# Mutating an antibody Fv against SpoVG

The target was the bacterial putative septation protein SpoVG.

Target sequence: MEVTEVRVFPVNEEKLKAYVTITFDDCFVVRDLKVINGNNGLFVAMPSKKRKDGTFKDTAHPLNNETRKMIEEKVLAEYEREIQRI

Starting Fv, numbered sequentially along each chain: VH: QVQLVESGGGVVRPGRSLRLSCAASGFTSNPLKQNWVRQAPGKGLEWVAYILFDGSKKYYRDSVKGRFTISRDDSKNTLYLQMNSLRTEDTAVYYCARPEIKIDLDLYTSTDSVVWGLGTTVTVSS VL: DIVMTQSPLSLSVTPGEPASISCRSSQSLVTSVSQTYLDWYLQKPGHSPQLLIYLLSNRASGVPDRFSGSGSGTEYTLKISRVEAEDVGVYYCMQTLENPLTFGQGTKLEIK

Backbone model:
């Protein structure tokens, strides 16, 4: 399973840096990932839904750390390139 | 009405300094980045430098590294280019430019645009 | 540095006819996630540059649909399906994949 497309929609806020859409194997899309400026640098948050008790539950997420790191690396790389454009 | 206005150009001898300013008005959001681009008479466009909004990173073309410094003053909404040790090959119209991106999160689309100033002319001659 | 090479450097077109401008990069502008970091600009006579196409094929705000961008590998093309008098100016391709950002030499489009 490979990430075949990353779309970055930068918003210039203190914590929320961008919204992200990813495509796997040219055939499956996950929307509403986020690039977040955390205390230890940028990280990628999975799409989530607010529950009745006010907590958030991921609607799509990787099942292992290897996949999570692969997604994060590809997304953050494309975020850096997007903000370098004129 | 968004607008970028450059100033500080002029005619100077080689080795002298100039400071260019780019005043922004009418913008309601922070820029992601801000750029200087130049164009020598009768020639094409040449990127010079940019600064990211968070102020942490500055990038320069090799031919101006060590001589030019990009900076900004957020309280004045102004971008600067300090140009030291000017050379005849620095003669150009200098433009500032910044992105303006409109995002539609309901459709997951964006429309990119770039706002350019009118340019300010720098002539370096003996 | 990534070198951007345009052809032709000058083009004279009859109004209503198509036009095509080529741009070549010294290395691929495609990332592992299928983004192509290639933009097109137009500078009309006496004006500042304006963005036409970004990330290979997306039209900037207000750009008519007669403009389209495409490409693969290191070869890119800007097409104008029907040239109008207002399209006169110099067209530049530009790569934004890595620093320093670099432009092609420009292609001057004139009306016959």
């Amino acid at each position: 399973m490979e990430v075949t497309e990353v779309r970055v929609f930068p918003v210039n806020e203190e914590k929320l840096k961008a919204y992200v859409t990813i495509t796997f194997d040219d055939c499956f899309v996950v929307r509403d990932l986020k690039v977040i400026n955390g205390n230890n640098g940028l990280f990628v948050a999975m799409p989530s839904k607010k529950r009745k008790d006010g907590t958030f539950k991921d609607t799509a997420h990787p099942l292992n750390n290897e996949t999570r790191k692969m997604i994060e690396e590809k997304v953050l790389a494309e975020y850096e390139r997007e903000i370098q454009r004129i | 009405q968004v607008q970028l206005v450059e100033s500080g150009g002029g005619v100077v001898r080689p080795g002298r300094s100039l400071r260019l300013s780019c005043a922004a008005s009418g913008f309601t959001s922070n820029p992601l980045k801000q750029n200087w681009v130049r164009q020598a008479p009768g020639k094409g466009l040449e990127w010079v430098a940019y600064i990211l909004f968070d102020g942490s990173k500055k990038y320069y073309r090799d031919s101006v590294k060590g001589r030019f410094t990009i900076s900004r003053d957020d309280s004045k909404n102004t971008l600067y280019l300090q140009m030291n040790s000017l050379r005849t090959e620095d003669t150009a119209v200098y433009y500032c430019a910044r992105p303006e991106i409109k995002i539609d999160l309901d459709l997951y689309t964006s429309t990119d645009s770039v706002v350019w100033g009118l340019g300010t002319t720098v002539t370096v001659s003996s | 540095d990534i070198v951007m090479t345009q052809s032709p450097l000058s083009l004279s077109v009859t109004p209503g006819e198509p036009a095509s401008i080529s741009c070549r990069s010294s290395q691929s502008l495609v990332t592992s996630v299928s983004q192509t970091y290639l933009d097109w600009y137009l500078q009309k006579p006496g004006h500042s540059p304006q963005l036409l196409i970004y990330l290979l094929s997306n039209r900037a705000s207000g750009v008519p649909d007669r403009f389209s961008g495409s490409g693969s590998g290191t070869e890119y093309t800007l097409k104008i399906s029907r040239v109008e008098a207002e399209d006169v100016g110099v067209y530049y391709c530009m790569q934004t994949l890595e620093n320093p950002l670099t432009f092609g030499q420009g292609t001057k489009l004139e009306i016959k």

All structures and binding outcomes here were predicted by computation, not measured.

1. Heavy-chain S110→V was predicted to weaken binding relative to the starting design. The serine, in CDR-H3, had rested against target F9. The mutant could not be placed on the target reliably, so its contacts offered no explanation, and the starting design remained the running best.

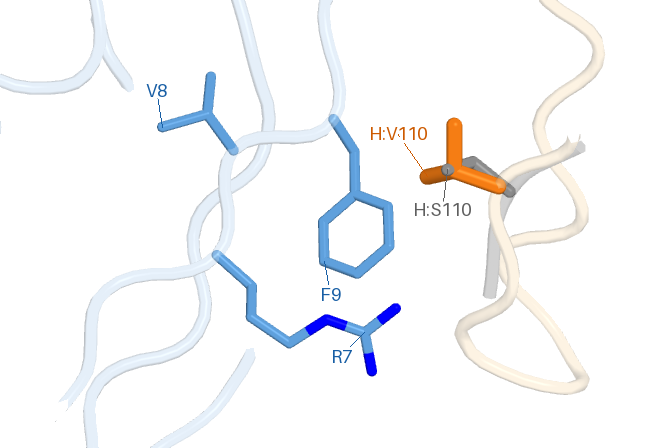
Heavy-chain S110→V beside target R7, V8 and F9, with the old side chain in gray, the new one in orange and target residues in blue. Dashes in these pictures mark polar contacts in a single prediction; some don't hold up in repeat predictions, and the text doesn't count them.

2. Heavy-chain K33→A was predicted to be neutral. This CDR-H1 lysine had hydrogen-bonded to the backbone of target I83 and R85, which alanine only grazed. A new hydrogen bond from heavy-chain Y50 to target Q84 may have offset the loss. The lysine stayed.

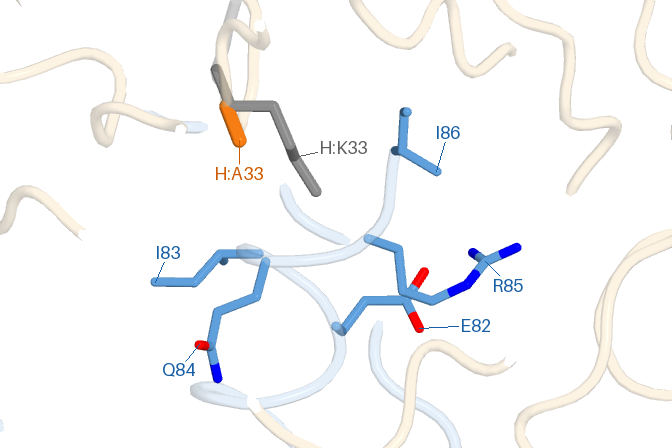
Heavy-chain K33→A with target residues E82 through I86.

3. Light-chain T96→D ranked lower than the running best and was dropped. The CDR-L3 threonine had lain against target R85. An aspartate might seem a natural partner for that arginine, but the modelled complex was too uncertain to show a salt bridge or explain the decline.

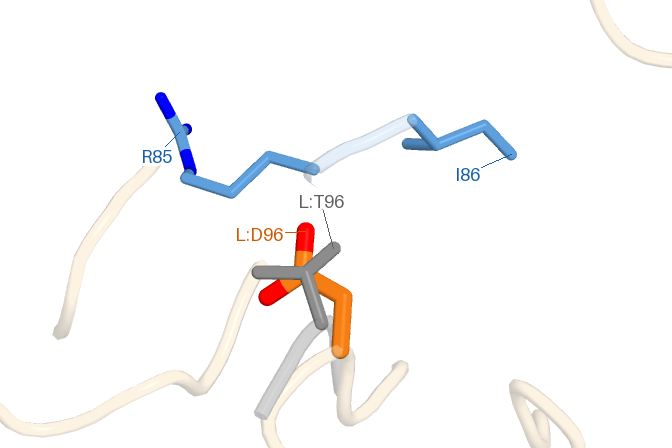
Light-chain T96→D with target R85 and I86.

4. With light-chain L97→F, the Fv was predicted to bind more tightly. Leucine at this CDR-L3 position had scarcely reached target R81 and Q84, whereas phenylalanine leaned on R81 and hydrogen-bonded to both through its own backbone. Its flat ring may have suited the long arginine side chain. CDR-L1 also changed its hold: light-chain V33 gained a backbone hydrogen bond with target V6, while light-chain S34 lost its bond to target T4. This mutant became the running best.

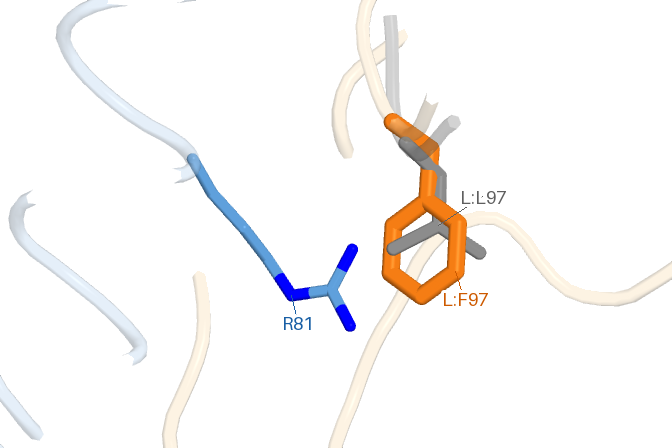
Light-chain L97→F with target R81.

5. Light-chain Q35→K was predicted to diminish binding. The CDR-L1 glutamine had touched target R7, and lysine instead formed a salt bridge with target E82. Elsewhere, heavy-chain K57 lost a salt bridge with target E80, and light-chain N99 lost a backbone hydrogen bond to target Q84. Those losses may have outweighed the new ion pair, and the mutation was not kept.

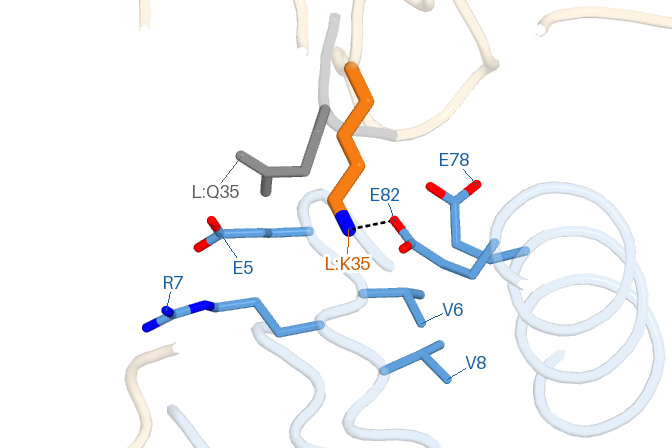
Light-chain Q35→K among target residues including R7, E78 and E82.

6. Light-chain N99→L ranked about level with the running best. The CDR-L3 asparagine had hydrogen-bonded to target Q84 through both backbone and side chain, while leucine simply rested against it. The backbone of light-chain T96 picked up a bond to the same glutamine, perhaps compensating. Asparagine was retained.

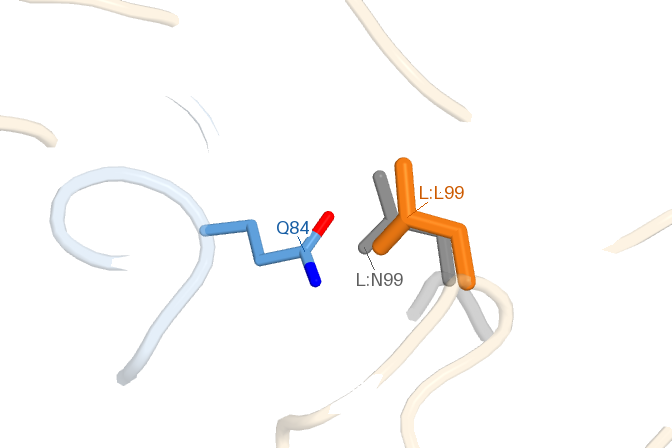
Light-chain N99→L with target Q84.

7. Heavy-chain P99→R was predicted to boost binding greatly. Proline at this CDR-H3 position had contacted only target I86. Arginine kept that contact, formed a salt bridge with target E82 and hydrogen-bonded to the backbone of target E82 and I86. It also lay against target R85 despite their shared positive charge. Its reach and hydrogen-bond donors probably let it engage an acid and backbone carbonyls that proline could not, outweighing the repulsion. The mutant, which also carried light-chain F97, became the running best.

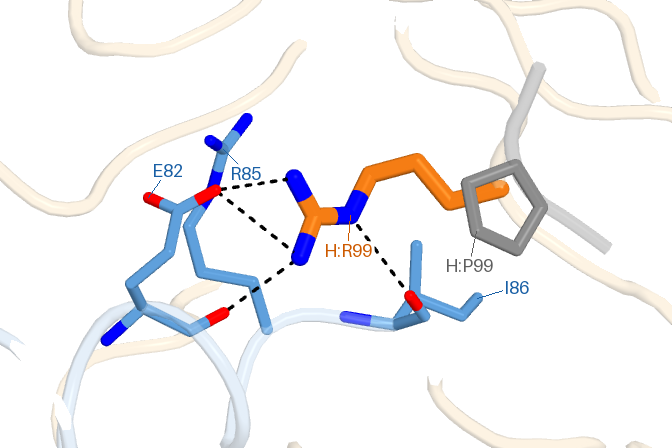
Heavy-chain P99→R with target E82, R85 and I86.

8. Light-chain N99→L, repeated on the new running best, was again predicted to be neutral. Here asparagine made only a packing contact with target Q84, which the similarly sized leucine reproduced. Polarity seemed to matter little at this position, and the mutation was not adopted.

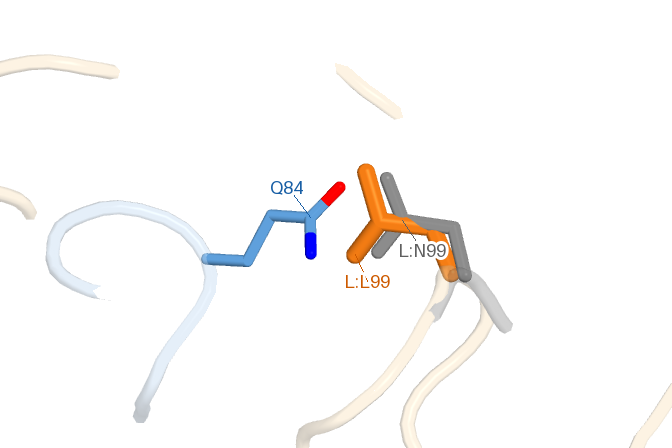
Light-chain N99→L beside target Q84.

9. Heavy-chain D112→E left predicted binding about the same. Either acid at this CDR-H3 position formed a salt bridge with target R85. The longer glutamate came close to the like charge of target E82, and heavy-chain R99 lost its hold on target I86, but neither change carried an evident net cost. Aspartate stayed.

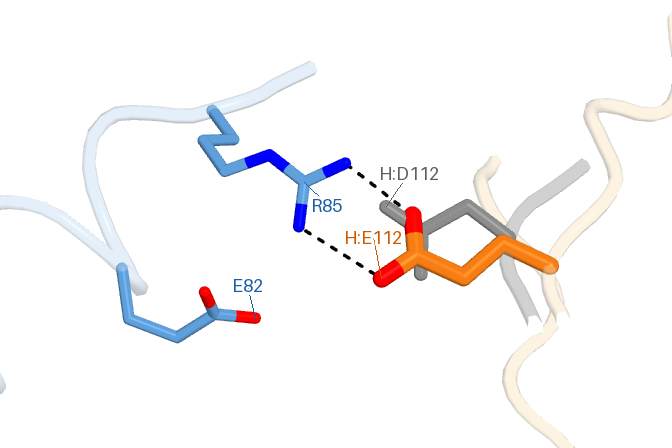
Heavy-chain D112→E with target E82 and R85.

10. Light-chain Q35→K, now made alongside heavy-chain R99, was predicted to be neutral and was not kept. Glutamine had only brushed target R7, and lysine hydrogen-bonded to the backbone of target V6. Unlike in mutant 5, it did not pair with target E82, possibly because heavy-chain R99 already engaged that acid. A mutation's effect could evidently depend on its background.

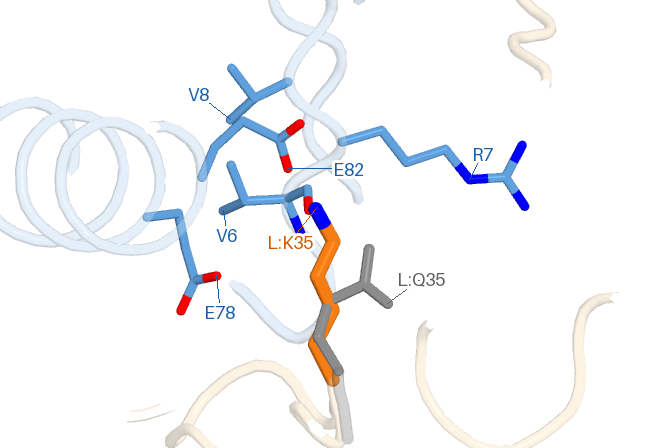
Light-chain Q35→K with target V6, R7, V8, E78 and E82.

11. Light-chain Y37→F ranked about the same as the running best. Removing the hydroxyl from this CDR-L1 residue cost a hydrogen bond to target E78, but the ring still sat against target R81 and R85. That suggested the ring mattered more than the hydroxyl. Tyrosine was retained.

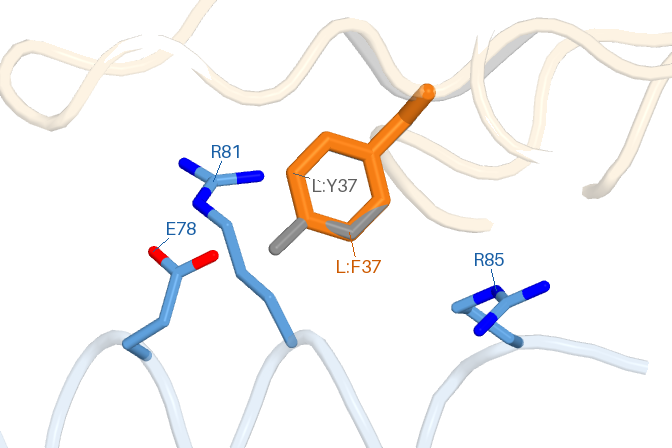
Light-chain Y37→F with target E78, R81 and R85.

12. Light-chain F97→L, reversing the mutation in mutant 4, was predicted to be neutral. Leucine gave up the backbone hydrogen bonds to target R81 and Q84 and again hardly reached either, while heavy-chain L32 gained contact with target I83. Phenylalanine's earlier advantage seemed to have faded once heavy-chain R99 was present, though it remained in the running best.

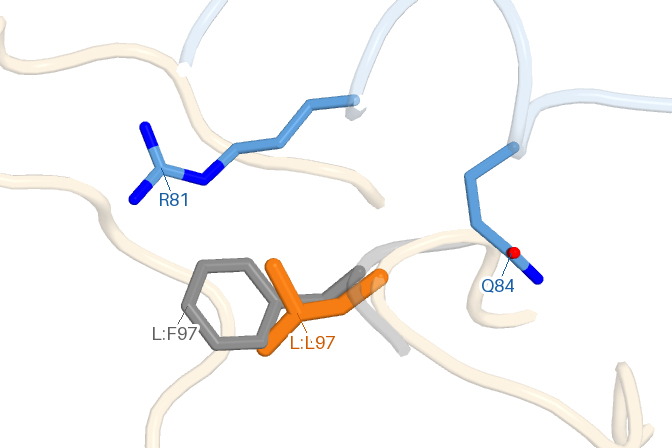
Light-chain F97→L with target R81 and Q84.

13. The light-chain Y37→R mutant was predicted to bind far more weakly and was discarded. Arginine replaced the hydrogen bond to target E78 with a salt bridge and bonded to the backbone of target R81. However, it also put a positive charge against target R81 and R85, where the uncharged rings of tyrosine and phenylalanine had both been accepted. Hydrogen bonds from light-chain T31 to target E78 and from heavy-chain R99 to target I86 disappeared too. Repulsion and these disturbances plausibly outweighed the gains.

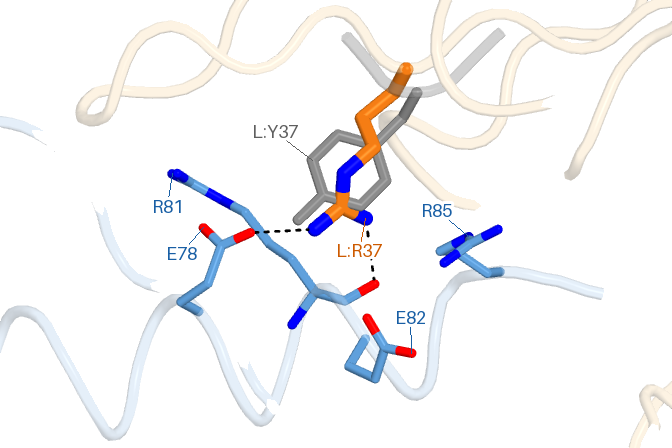
Light-chain Y37→R with target E78, R81, E82 and R85.

14. Heavy-chain S110→V, tried on the current running best, was predicted to be deleterious, as in mutant 1. Valine touched target F9 just as serine had, but heavy-chain Y108 lost its packing against target D32, and heavy-chain R99 lost its hydrogen bond to target I86. The branched side chain may have distorted CDR-H3. Serine stayed.

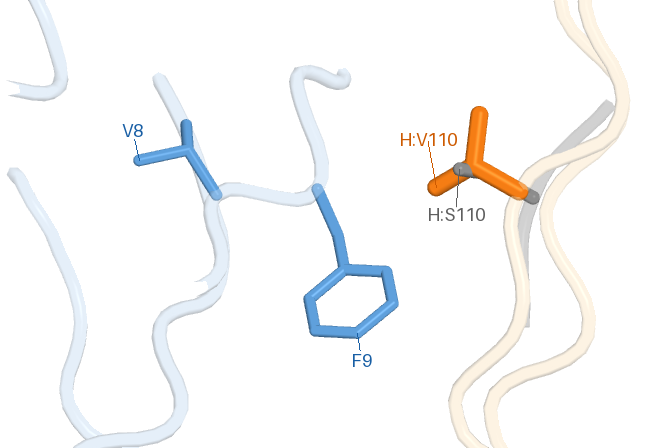
Heavy-chain S110→V with target V8 and F9.

15. Heavy-chain R99→N ranked far lower. Like the original proline, asparagine touched only target I86, lacking the salt bridge to target E82 and the bonds to the target backbone. A short polar side chain was apparently no substitute for the length and charge of arginine, which was retained.

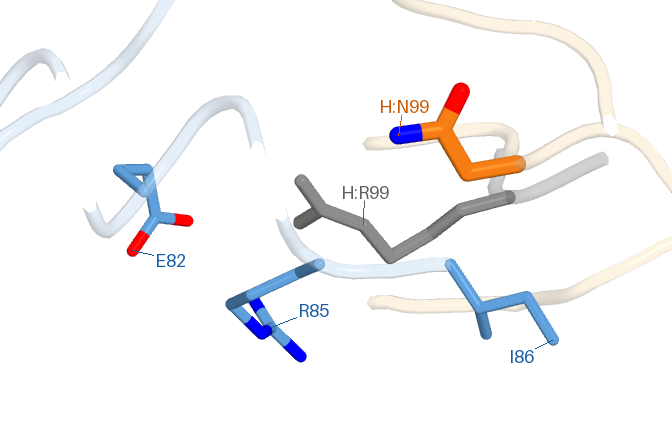
Heavy-chain R99→N with target E82, R85 and I86.

16. Light-chain S32→T made no appreciable difference to predicted binding. The CDR-L1 serine had skimmed target T4 and K74, and threonine skimmed only K74. At the edge of the interface, an extra methyl group probably had little to act on. The running best was unchanged.

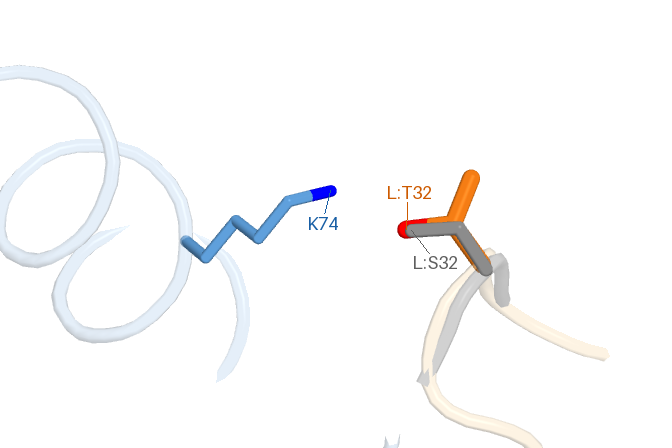
Light-chain S32→T with target K74.

17. Light-chain T96→Y was predicted to weaken binding. Where threonine had simply touched target R85, tyrosine hydrogen-bonded to it and added packing and a backbone hydrogen bond with target Q84. Yet light-chain Y37 and L55 both lost contact with target R85, and heavy-chain R99 lost its hydrogen bond to target I86. The bulky ring seemed to gain contacts at its neighbours' expense, and threonine stayed.

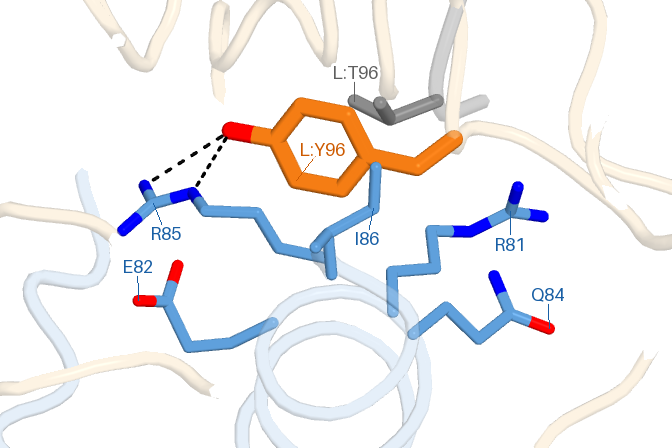
Light-chain T96→Y with target R81, E82, Q84, R85 and I86.

The best design overall was mutant 7, carrying light-chain L97→F + heavy-chain P99→R. It ranked far higher than the starting design, and its interface was modelled with confidence.

Final Fv: VH: QVQLVESGGGVVRPGRSLRLSCAASGFTSNPLKQNWVRQAPGKGLEWVAYILFDGSKKYYRDSVKGRFTISRDDSKNTLYLQMNSLRTEDTAVYYCARREIKIDLDLYTSTDSVVWGLGTTVTVSS VL: DIVMTQSPLSLSVTPGEPASISCRSSQSLVTSVSQTYLDWYLQKPGHSPQLLIYLLSNRASGVPDRFSGSGSGTEYTLKISRVEAEDVGVYYCMQTFENPLTFGQGTKLEIK

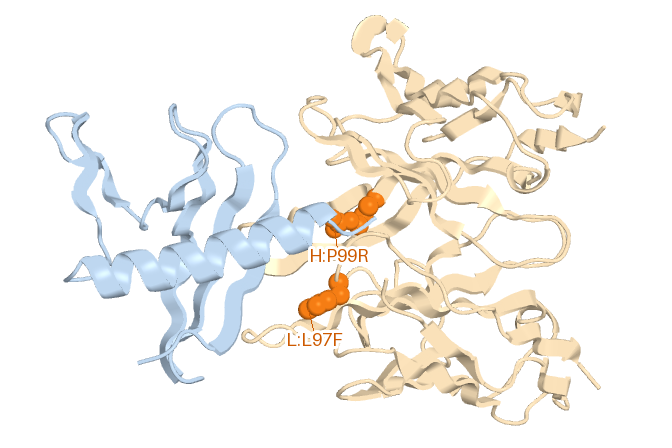
The whole final complex, with the target in pale blue, the binder in pale orange and the side chains of light-chain F97 and heavy-chain R99 as orange spheres.

The predictions favored a binder that gripped the end of the target chain, from E78 to I86. The clearest preference was for arginine at heavy-chain 99, reaching target E82 and the nearby backbone. Around target R85, they favored an uncharged aromatic ring at light-chain 37 and threonine over aspartate or tyrosine at light-chain 96, and accepted either acid at heavy-chain 112. Phenylalanine at light-chain 97 helped before heavy-chain R99 arrived but appeared dispensable afterward. Beside target F9, serine was preferred to valine at heavy-chain 110. Heavy-chain I101, I103 and L105 added hydrophobic contacts across target F9, P10 and Y19, although none was mutated.

Heavy-chain 33 and light-chain 32 and 99 tolerated the replacements tried, and lysine at light-chain 35 never helped. Above all, the predictions argued against a short side chain at heavy-chain 99 or an arginine at light-chain 37, and they cautioned against judging a mutation by its own new contacts without checking what its neighbours lost.